Engineer: The target is large ribosomal subunit protein bL25 from Desulfobacterales: MEFIDLNATKRTSTGKGAARQLRRSDQIPAILYGQKFEPELLALSTKDLDLIFRKHGSERLFFNLIVEGDTASQRKALLKELQFNNVNGTLYHMDLHQVELDKEIRITVPLVTIGNSKGVELGGLLQLIRHKLEIVCLPEDIPDKIEVDVSDIDIGDSIHVSELTLPPGVTAPYDVNFTIVTVQQPKATTEKAEEEGEGEGEAEGEGEGEGEAEGTAEKKS

The starting binder is: SRLDRILRLIRKGPLQFYIAFVLFEQLLDENVHITAEQQRELYEAFERQDYDKIERIIKEIKNQ

In silico complex, binder last:
């Protein structure tokens, strides 16, 4: 895990007008939250951010915040959230959360399946019910993703959160043992039944105790 | 559509690329019809900044 140096300046003015003026100066407003401490109001350079995002792309970003005129304290932070325009991609605000190397944090990470399910090989549908999981760990132990091995599940089987294999140092707090992934039986498409031009046979017995499947044409798939 | 916004943003600049990744993760929250394999491949493509692969997978999802 790498902490990226990021220059910041303190700001005292707030509100939409102040934020708009910062953006005209190629800066964006940001806030640094700490546990039980007052938030710090910061401004970040858009140009500096472009360089960071160019190098790191979609990685989870940890920063060493270098605040102009204030070198007395370490400000290690995690990029918590962006506020942006969904249409043109204009960044409005960044939320940063203070992290300490010796304190556990609560963070959400992706769930990704691995392996080839036995049920899928037999035509089942693999469905990922939860694509992310909230975990607790030290910053150095944060995994990029949690892999869910689906090799051993058949049609009708599921994997629940309690069955996950978590990396060392990682725990997952949950109140309910919810489903992570299932393999479902595919919905049958009965082409013969939908093509009623052939006439549909009714070969159902009324419980006379002797049924033969002979003569009932079954489809493929 | 959000899929179209992702396609437009991935090539627009480094910040917009990261925003496209955030939009992709939001799509997963909205239960868009994305297979587990497509999800895995998109995560890999974003990590590698493989614009062409991201585009192909997103277009595949649009046509499902």
């Amino acid at each position: 895990m790498e902490f990226i140096d990021l220059n910041a300046t303190k700001r005292t003015s707030t509100g939409k007008g102040a934020a708009r003026q910062l953006r005209r100066s190629d800066q964006i407003p940001a806030i640094l939250y700490g546990q039980k401490f007052e938030p710090e109001l910061l401004a970040l350079s858009t140009k500096d951010l472009d360089l960071i995002f160019r190098k790191h792309g979609s990685e989870r970003l940890f920063f060493n915040l270098i605040v102009e005129g204030d070198t007395a304290s370490q400000r290690k932070a995690l990029l918590k959230e962006l506020q942006f325009n969904n249409v043109n991609g204009t960044l409005y605000h960044m939320d940063l959360h203070q992290v300490e190397l010796d304190k556990e944090i609560r963070i959400t990470v992706p769930l990704v399946t691995i392996g080839n399910s036995k049920g899928v090989e037999l035509g089942g549908l693999l469905q990922l019910i939860r694509h992310k999981l909230e975990i607790v760990c030290l910053p150095e132990d944060i995994p990029d993703k949690i892999e869910v091995d689906v090799s051993d599940i058949d049609i009708g089987d599921s994997i629940h959160v309690s069955e996950l294999t978590l990396p060392p140092g990682v725990t997952a707090p949950y109140d309910v043992n919810f489903t992570i992934v299932t393999v479902q039986q595919p919905k049958a498409t009965t082409e013969k039944a939908e093509e009623e031009g052939e006439g549909e046979g009714e070969a159902e017995g009324e419980g006379e105790g002797e049924g033969e499947a002979e003569g009932t044409a079954e489809k493929k798939s | 559509s959000r899929l179209d916004r992702i396609l437009r943003l991935i090539r627009k600049g480094p910040l917009q690329f990261y925003i496209a990744f955030v939009l992709f993760e939001q799509l997963l929250d909205e239960n868009v019809h994305i297979t587990a394999e497509q999800q895995r491949e998109l995560y890999e493509a974003f990590e590698r900044q493989d614009y062409d692969k991201i585009e192909r997978i997103i277009k595949e999802i649009k046509n499902q």

Analyst: Every structure and binding outcome here is computed, not measured.

Engineer: The first trial pairs binder replacements R8K and Y18E. What do they do to the interaction?

Analyst: They are predicted to loosen it greatly, leaving no reliable placement for the binder. In the starting design, R8 hydrogen-bonds to the target's V87 backbone, and Y18, on helix 2, rests against target F53, S58, L61, L79 and L82. A carboxylate probably suits that largely hydrophobic patch poorly, though R8K may also contribute.

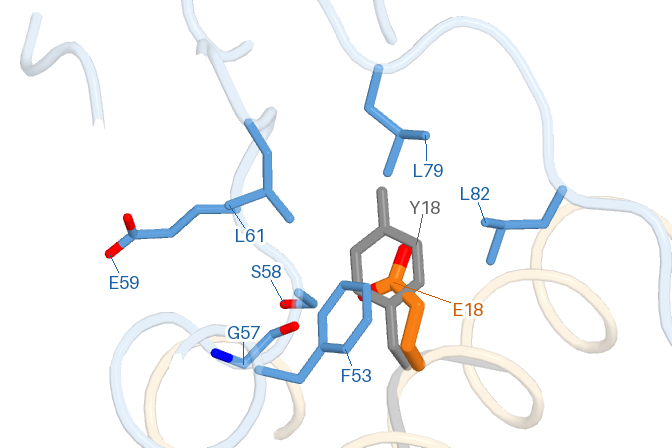
Y18E overlaid on the earlier pose near target F53, L61, L79 and L82, with the old side chain gray, the new one orange and target residues blue. Only one of the repeated predictions is pictured each time, with dashes for its possible hydrogen bonds; a bond that most other predictions lack is treated as absent in the text.

Engineer: What happens to binding with V22N?

Analyst: Predicted binding gets much weaker. V22 sits against the target's F84 ring, whereas asparagine only grazes target L82. Binder Q16 also loses its hydrogen bond to the target's G89 backbone. Binder Y18 and D29 gain contacts, but these apparently cannot offset trading a nonpolar contact for a polar amide.

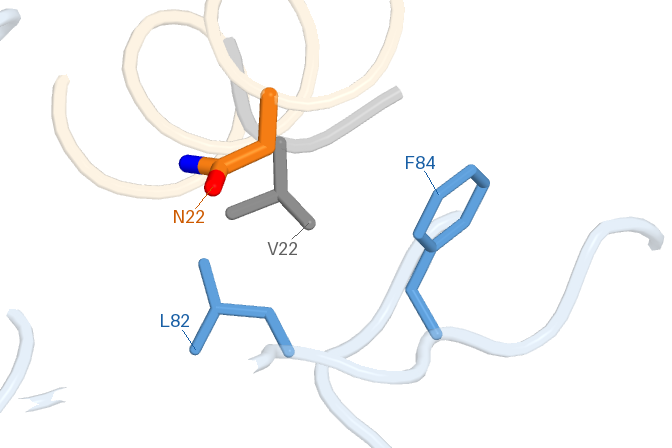
V22N with target L82 and F84.

Engineer: Is the P14D, L23E variant likely to gain or lose affinity?

Analyst: It is likely to lose a great deal, and its modelled position is uncertain. P14 normally nestles against target D50, F53 and R54, and L23 against F84. Aspartate might repel D50, while glutamate would bring charge to an aromatic surface. Either could be responsible.

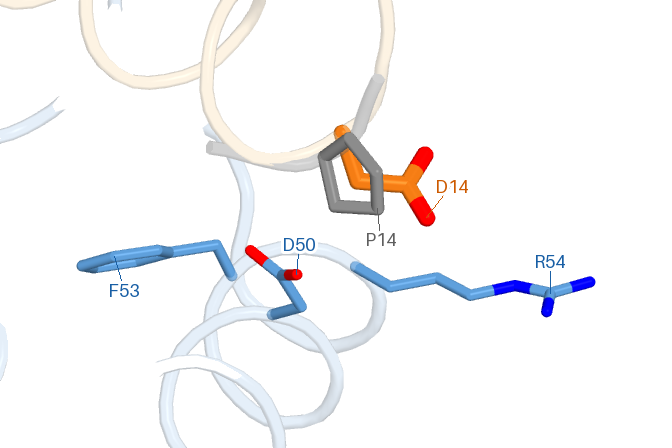
P14D with target D50, F53 and R54.

Engineer: Are Y18S and Q39L together expected to increase affinity?

Analyst: No, a large decrease is expected, with no dependable binding arrangement. Serine is probably too short to cover the patch beneath Y18. On helix 3, Q39 hydrogen-bonds to the target's L111 backbone, which a leucine side chain cannot do. The two effects aren't separable.

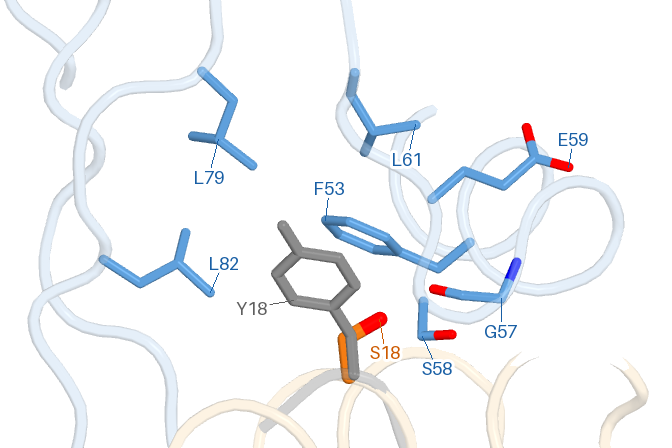
Y18S overlaid on the earlier pose near target F53, L61, L79 and L82.

Engineer: Say what P14R with L15V does to the interaction.

Analyst: It loosens it sharply in the prediction, and the binder has no clear placement. Both original residues touch target F53, and L15 also reaches L91. Arginine could crowd the site or repel target R54, and valine may fall short, but neither is tested alone.

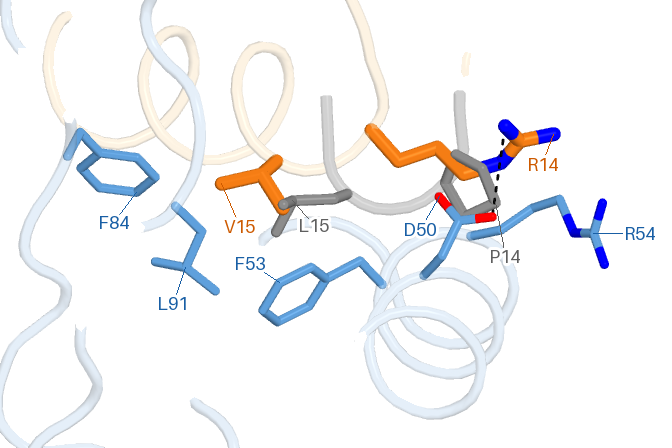
P14R and L15V with target D50, F53, R54 and L91.

Engineer: What if we go with R40M?

Analyst: Modelled binding gets weaker. R40, on helix 3, lies against target V112 and hydrogen-bonds to the T113 backbone. Methionine merely brushes T113. It has no side-chain donor for that backbone, which plausibly explains the loss.

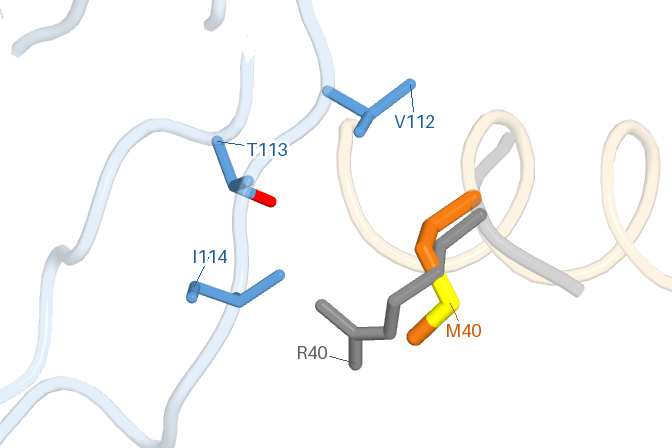
R40M with target V112, T113 and I114.

Engineer: Assess L28V for a gain or loss of affinity.

Analyst: A loss is predicted. Both side chains touch target H131 from helix 2. Elsewhere, binder F17 loses target G57, while binder Y18, D29 and R40 gain contacts. Valine may cover the histidine less well, but the contacts don't clearly explain the result.

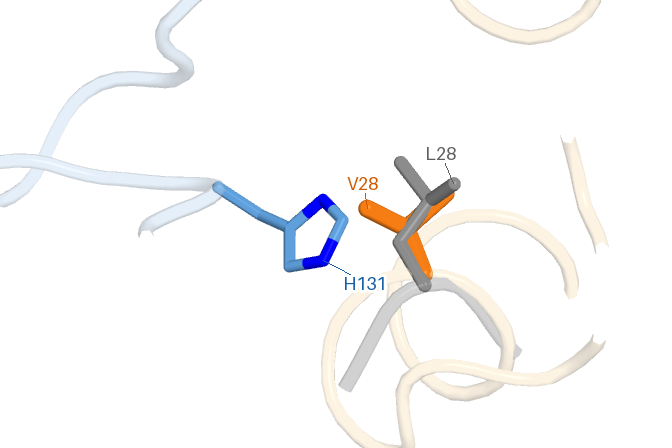
L28V with target H131.

Engineer: Should we expect higher affinity from L23P plus Q39M?

Analyst: No, much lower affinity is expected, and the complex cannot be modelled with confidence. Proline could distort helix 2 where L23 meets target F84, and methionine cannot reproduce Q39's hydrogen bond to target L111. Either might suffice. The starting sequence remains the working design.

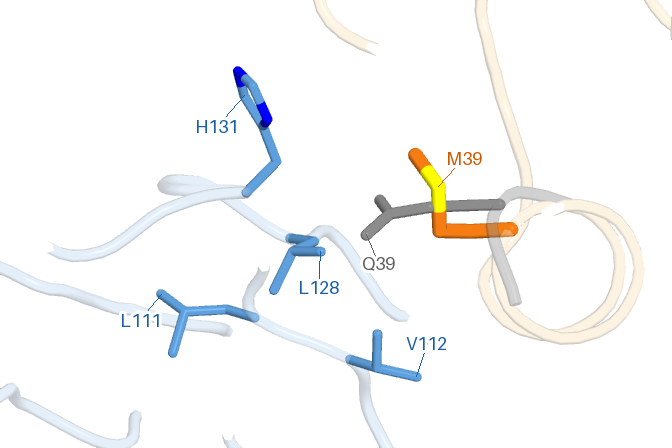
Q39M overlaid on the earlier pose near target L111, V112, L128 and H131.

Engineer: What does L15I do to the interaction?

Analyst: It tightens the predicted interaction. Isoleucine keeps leucine's contacts with target F53 and L91 and adds L49 and D50. Nearby, binder Q16 settles against target G89, and binder Y18 gains a contact with G57 and a hydrogen bond to the E59 backbone. The two side chains are the same size, so the benefit probably comes from shape. L15I enters the working design.

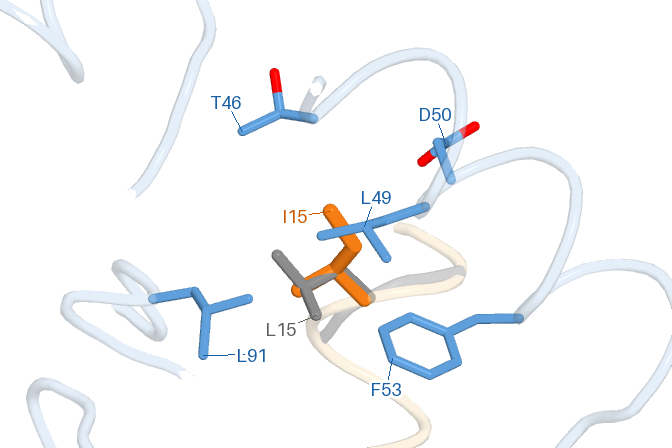
L15I with target L49, D50, F53 and L91.

Engineer: What happens to binding with R5T?

Analyst: It improves in the prediction. On helix 1, arginine rests against target N86, while threonine only skims N86 and V87. However, binder R8 and K12 gain hydrogen bonds to the target backbone at V87 and N88, even as binder Y18 loses target G57, E59 and L61. A smaller residue may let helix 1 sit better along this loop. R5T is carried forward.

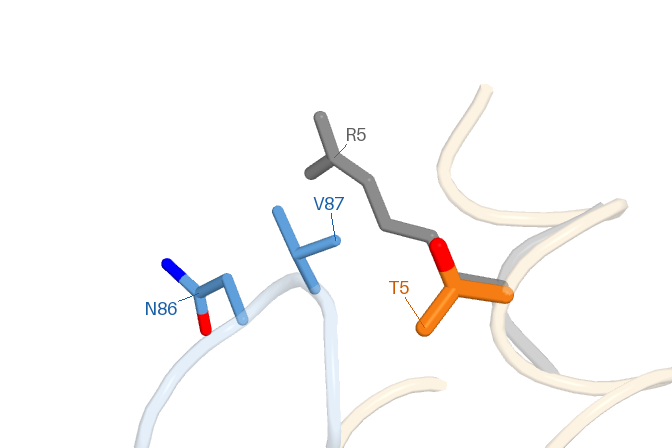
R5T with target N86 and V87.

Engineer: Is F17V with F21W likely to gain or lose affinity?

Analyst: It is likely to lose affinity relative to the working design. F17 lies over target G57, whereas valine makes no lasting contact. Tryptophan at 21 touches target S58 just as phenylalanine does. Binder Q49 also loses G57, though binder Y18 gains it. Poorer coverage of this loop is possible, but neither replacement is isolated.

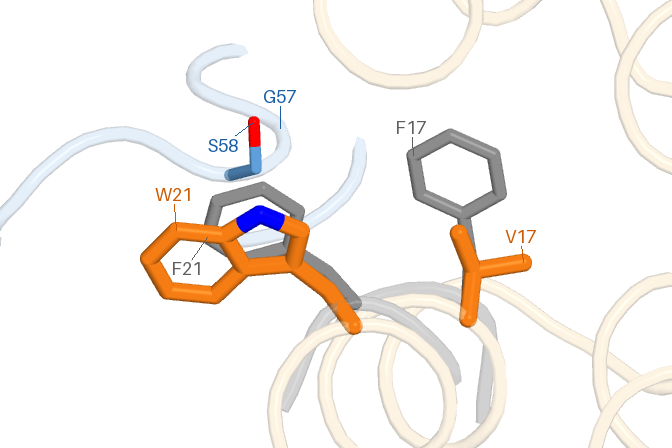
F17V and F21W with target G57 and S58.

Engineer: Is an increase expected from K12E and F17W?

Analyst: No, a decrease is expected. Tryptophan retains phenylalanine's contact with target G57, although binder Q49 again loses its own. Glutamate gives up K12's hydrogen bond to the target's N88 backbone and finds no stable partner. That lost donor is a plausible cause, but the larger ring could matter too.

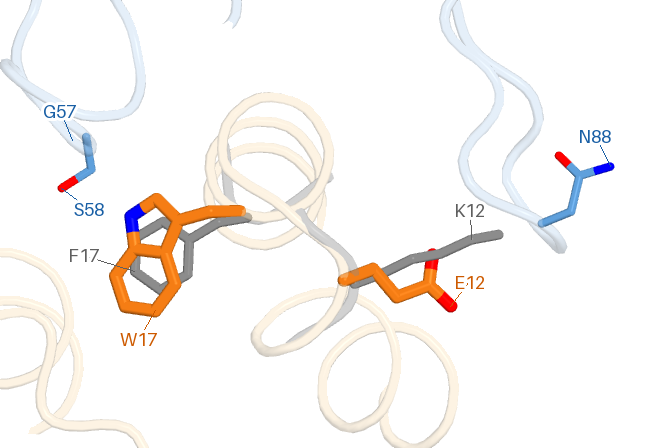
K12E and F17W with target G57, S58 and N88.

Engineer: Say what I19S does to the interaction.

Analyst: It loosens the modelled interaction. I19, on helix 2, spans target F84 and G89, while serine reaches only F84. As with V22N, binder Q16 loses its hydrogen bond to G89. Despite gains elsewhere, a small polar residue seems to leave this spot underfilled.

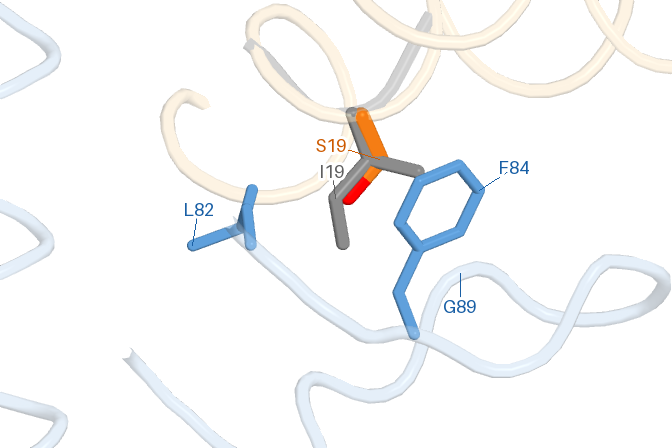
I19S with target L82, F84 and G89.

Engineer: What happens if we go with Y18R and L23W?

Analyst: Predicted binding improves. Arginine keeps tyrosine's contacts with target F53 and S58, gives up L79 and L82, touches L61, and hydrogen-bonds to the backbone at G57 and E59. Its long chain seems able to cover nonpolar surface while its tip donates to the loop. Tryptophan keeps leucine's contact with target F84 and extends to N86. Binder T5 also gains N86, and I19 gains L91. The credit can't be divided, and both replacements join the working design.

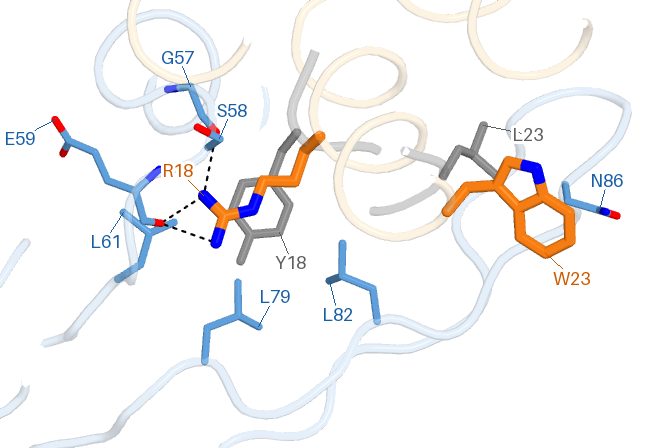
Y18R and L23W with target G57, E59, L61 and N86.

Engineer: Assess whether A36K gains or loses affinity.

Analyst: It is predicted to lose heavily, with no trustworthy placement. A36, on helix 3, only lightly touches target T113, L126 and L128. Light contact needn't mean spare room: a long, charged lysine may clash with this largely nonpolar surface.

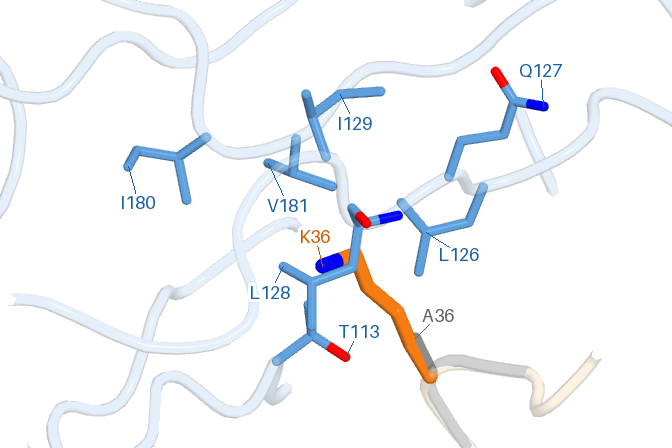
A36K overlaid on the earlier pose near target T113, L126 and L128.

Engineer: Is F46L expected to increase affinity?

Analyst: No, a decrease is expected. F46, on helix 3, hydrogen-bonds through its own backbone to target S58, while leucine only rests against S58. Binder Q16 loses target G89 and binder T5 loses N86, despite a new salt bridge between binder E47 and target K145. Since leucine has the same backbone, the ring may help indirectly by positioning the helix.

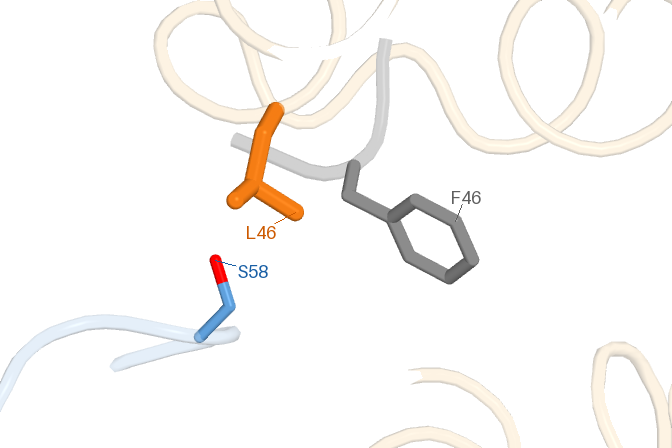
F46L with target S58.

Engineer: Which design comes out best overall?

Analyst: The one carrying R5T, L15I, Y18R and L23W. It has a confidently modelled interface and is predicted to bind far better than the start: SRLDTILRLIRKGPIQFRIAFVWFEQLLDENVHITAEQQRELYEAFERQDYDKIERIIKEIKNQ

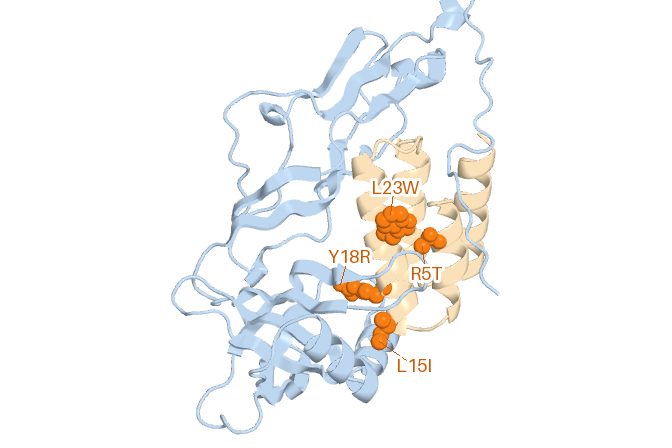
The final complex, with the target pale blue, the binder pale orange and side chains that differ from the start as orange spheres.

Engineer: What does this target want from a binder?

Analyst: The predictions favor a helix 2 that covers the target's nonpolar surface, with binder P14 and I15 at target F53, and I19, V22 and W23 at F84. Around that core they favor hydrogen bonds to the target backbone: from binder R18 to G57 and E59, and from R8 and Q16 to the loop spanning V87 to G89, with a compact T5 nearby. On helix 3, they favor keeping Q39 as a partner for target L111, arginine at 40 and a small residue at 36. Binder F17, F21, L28 and F46 are also best retained.

They disfavor small polar residues at 19 and 22, lysine at 36 and methionine at 40. Acids at 12, 14, 18 or 23 and proline at 23 also look risky, although that evidence, like the support for P14, F17, R18, F21, W23 and Q39, comes only from paired replacements.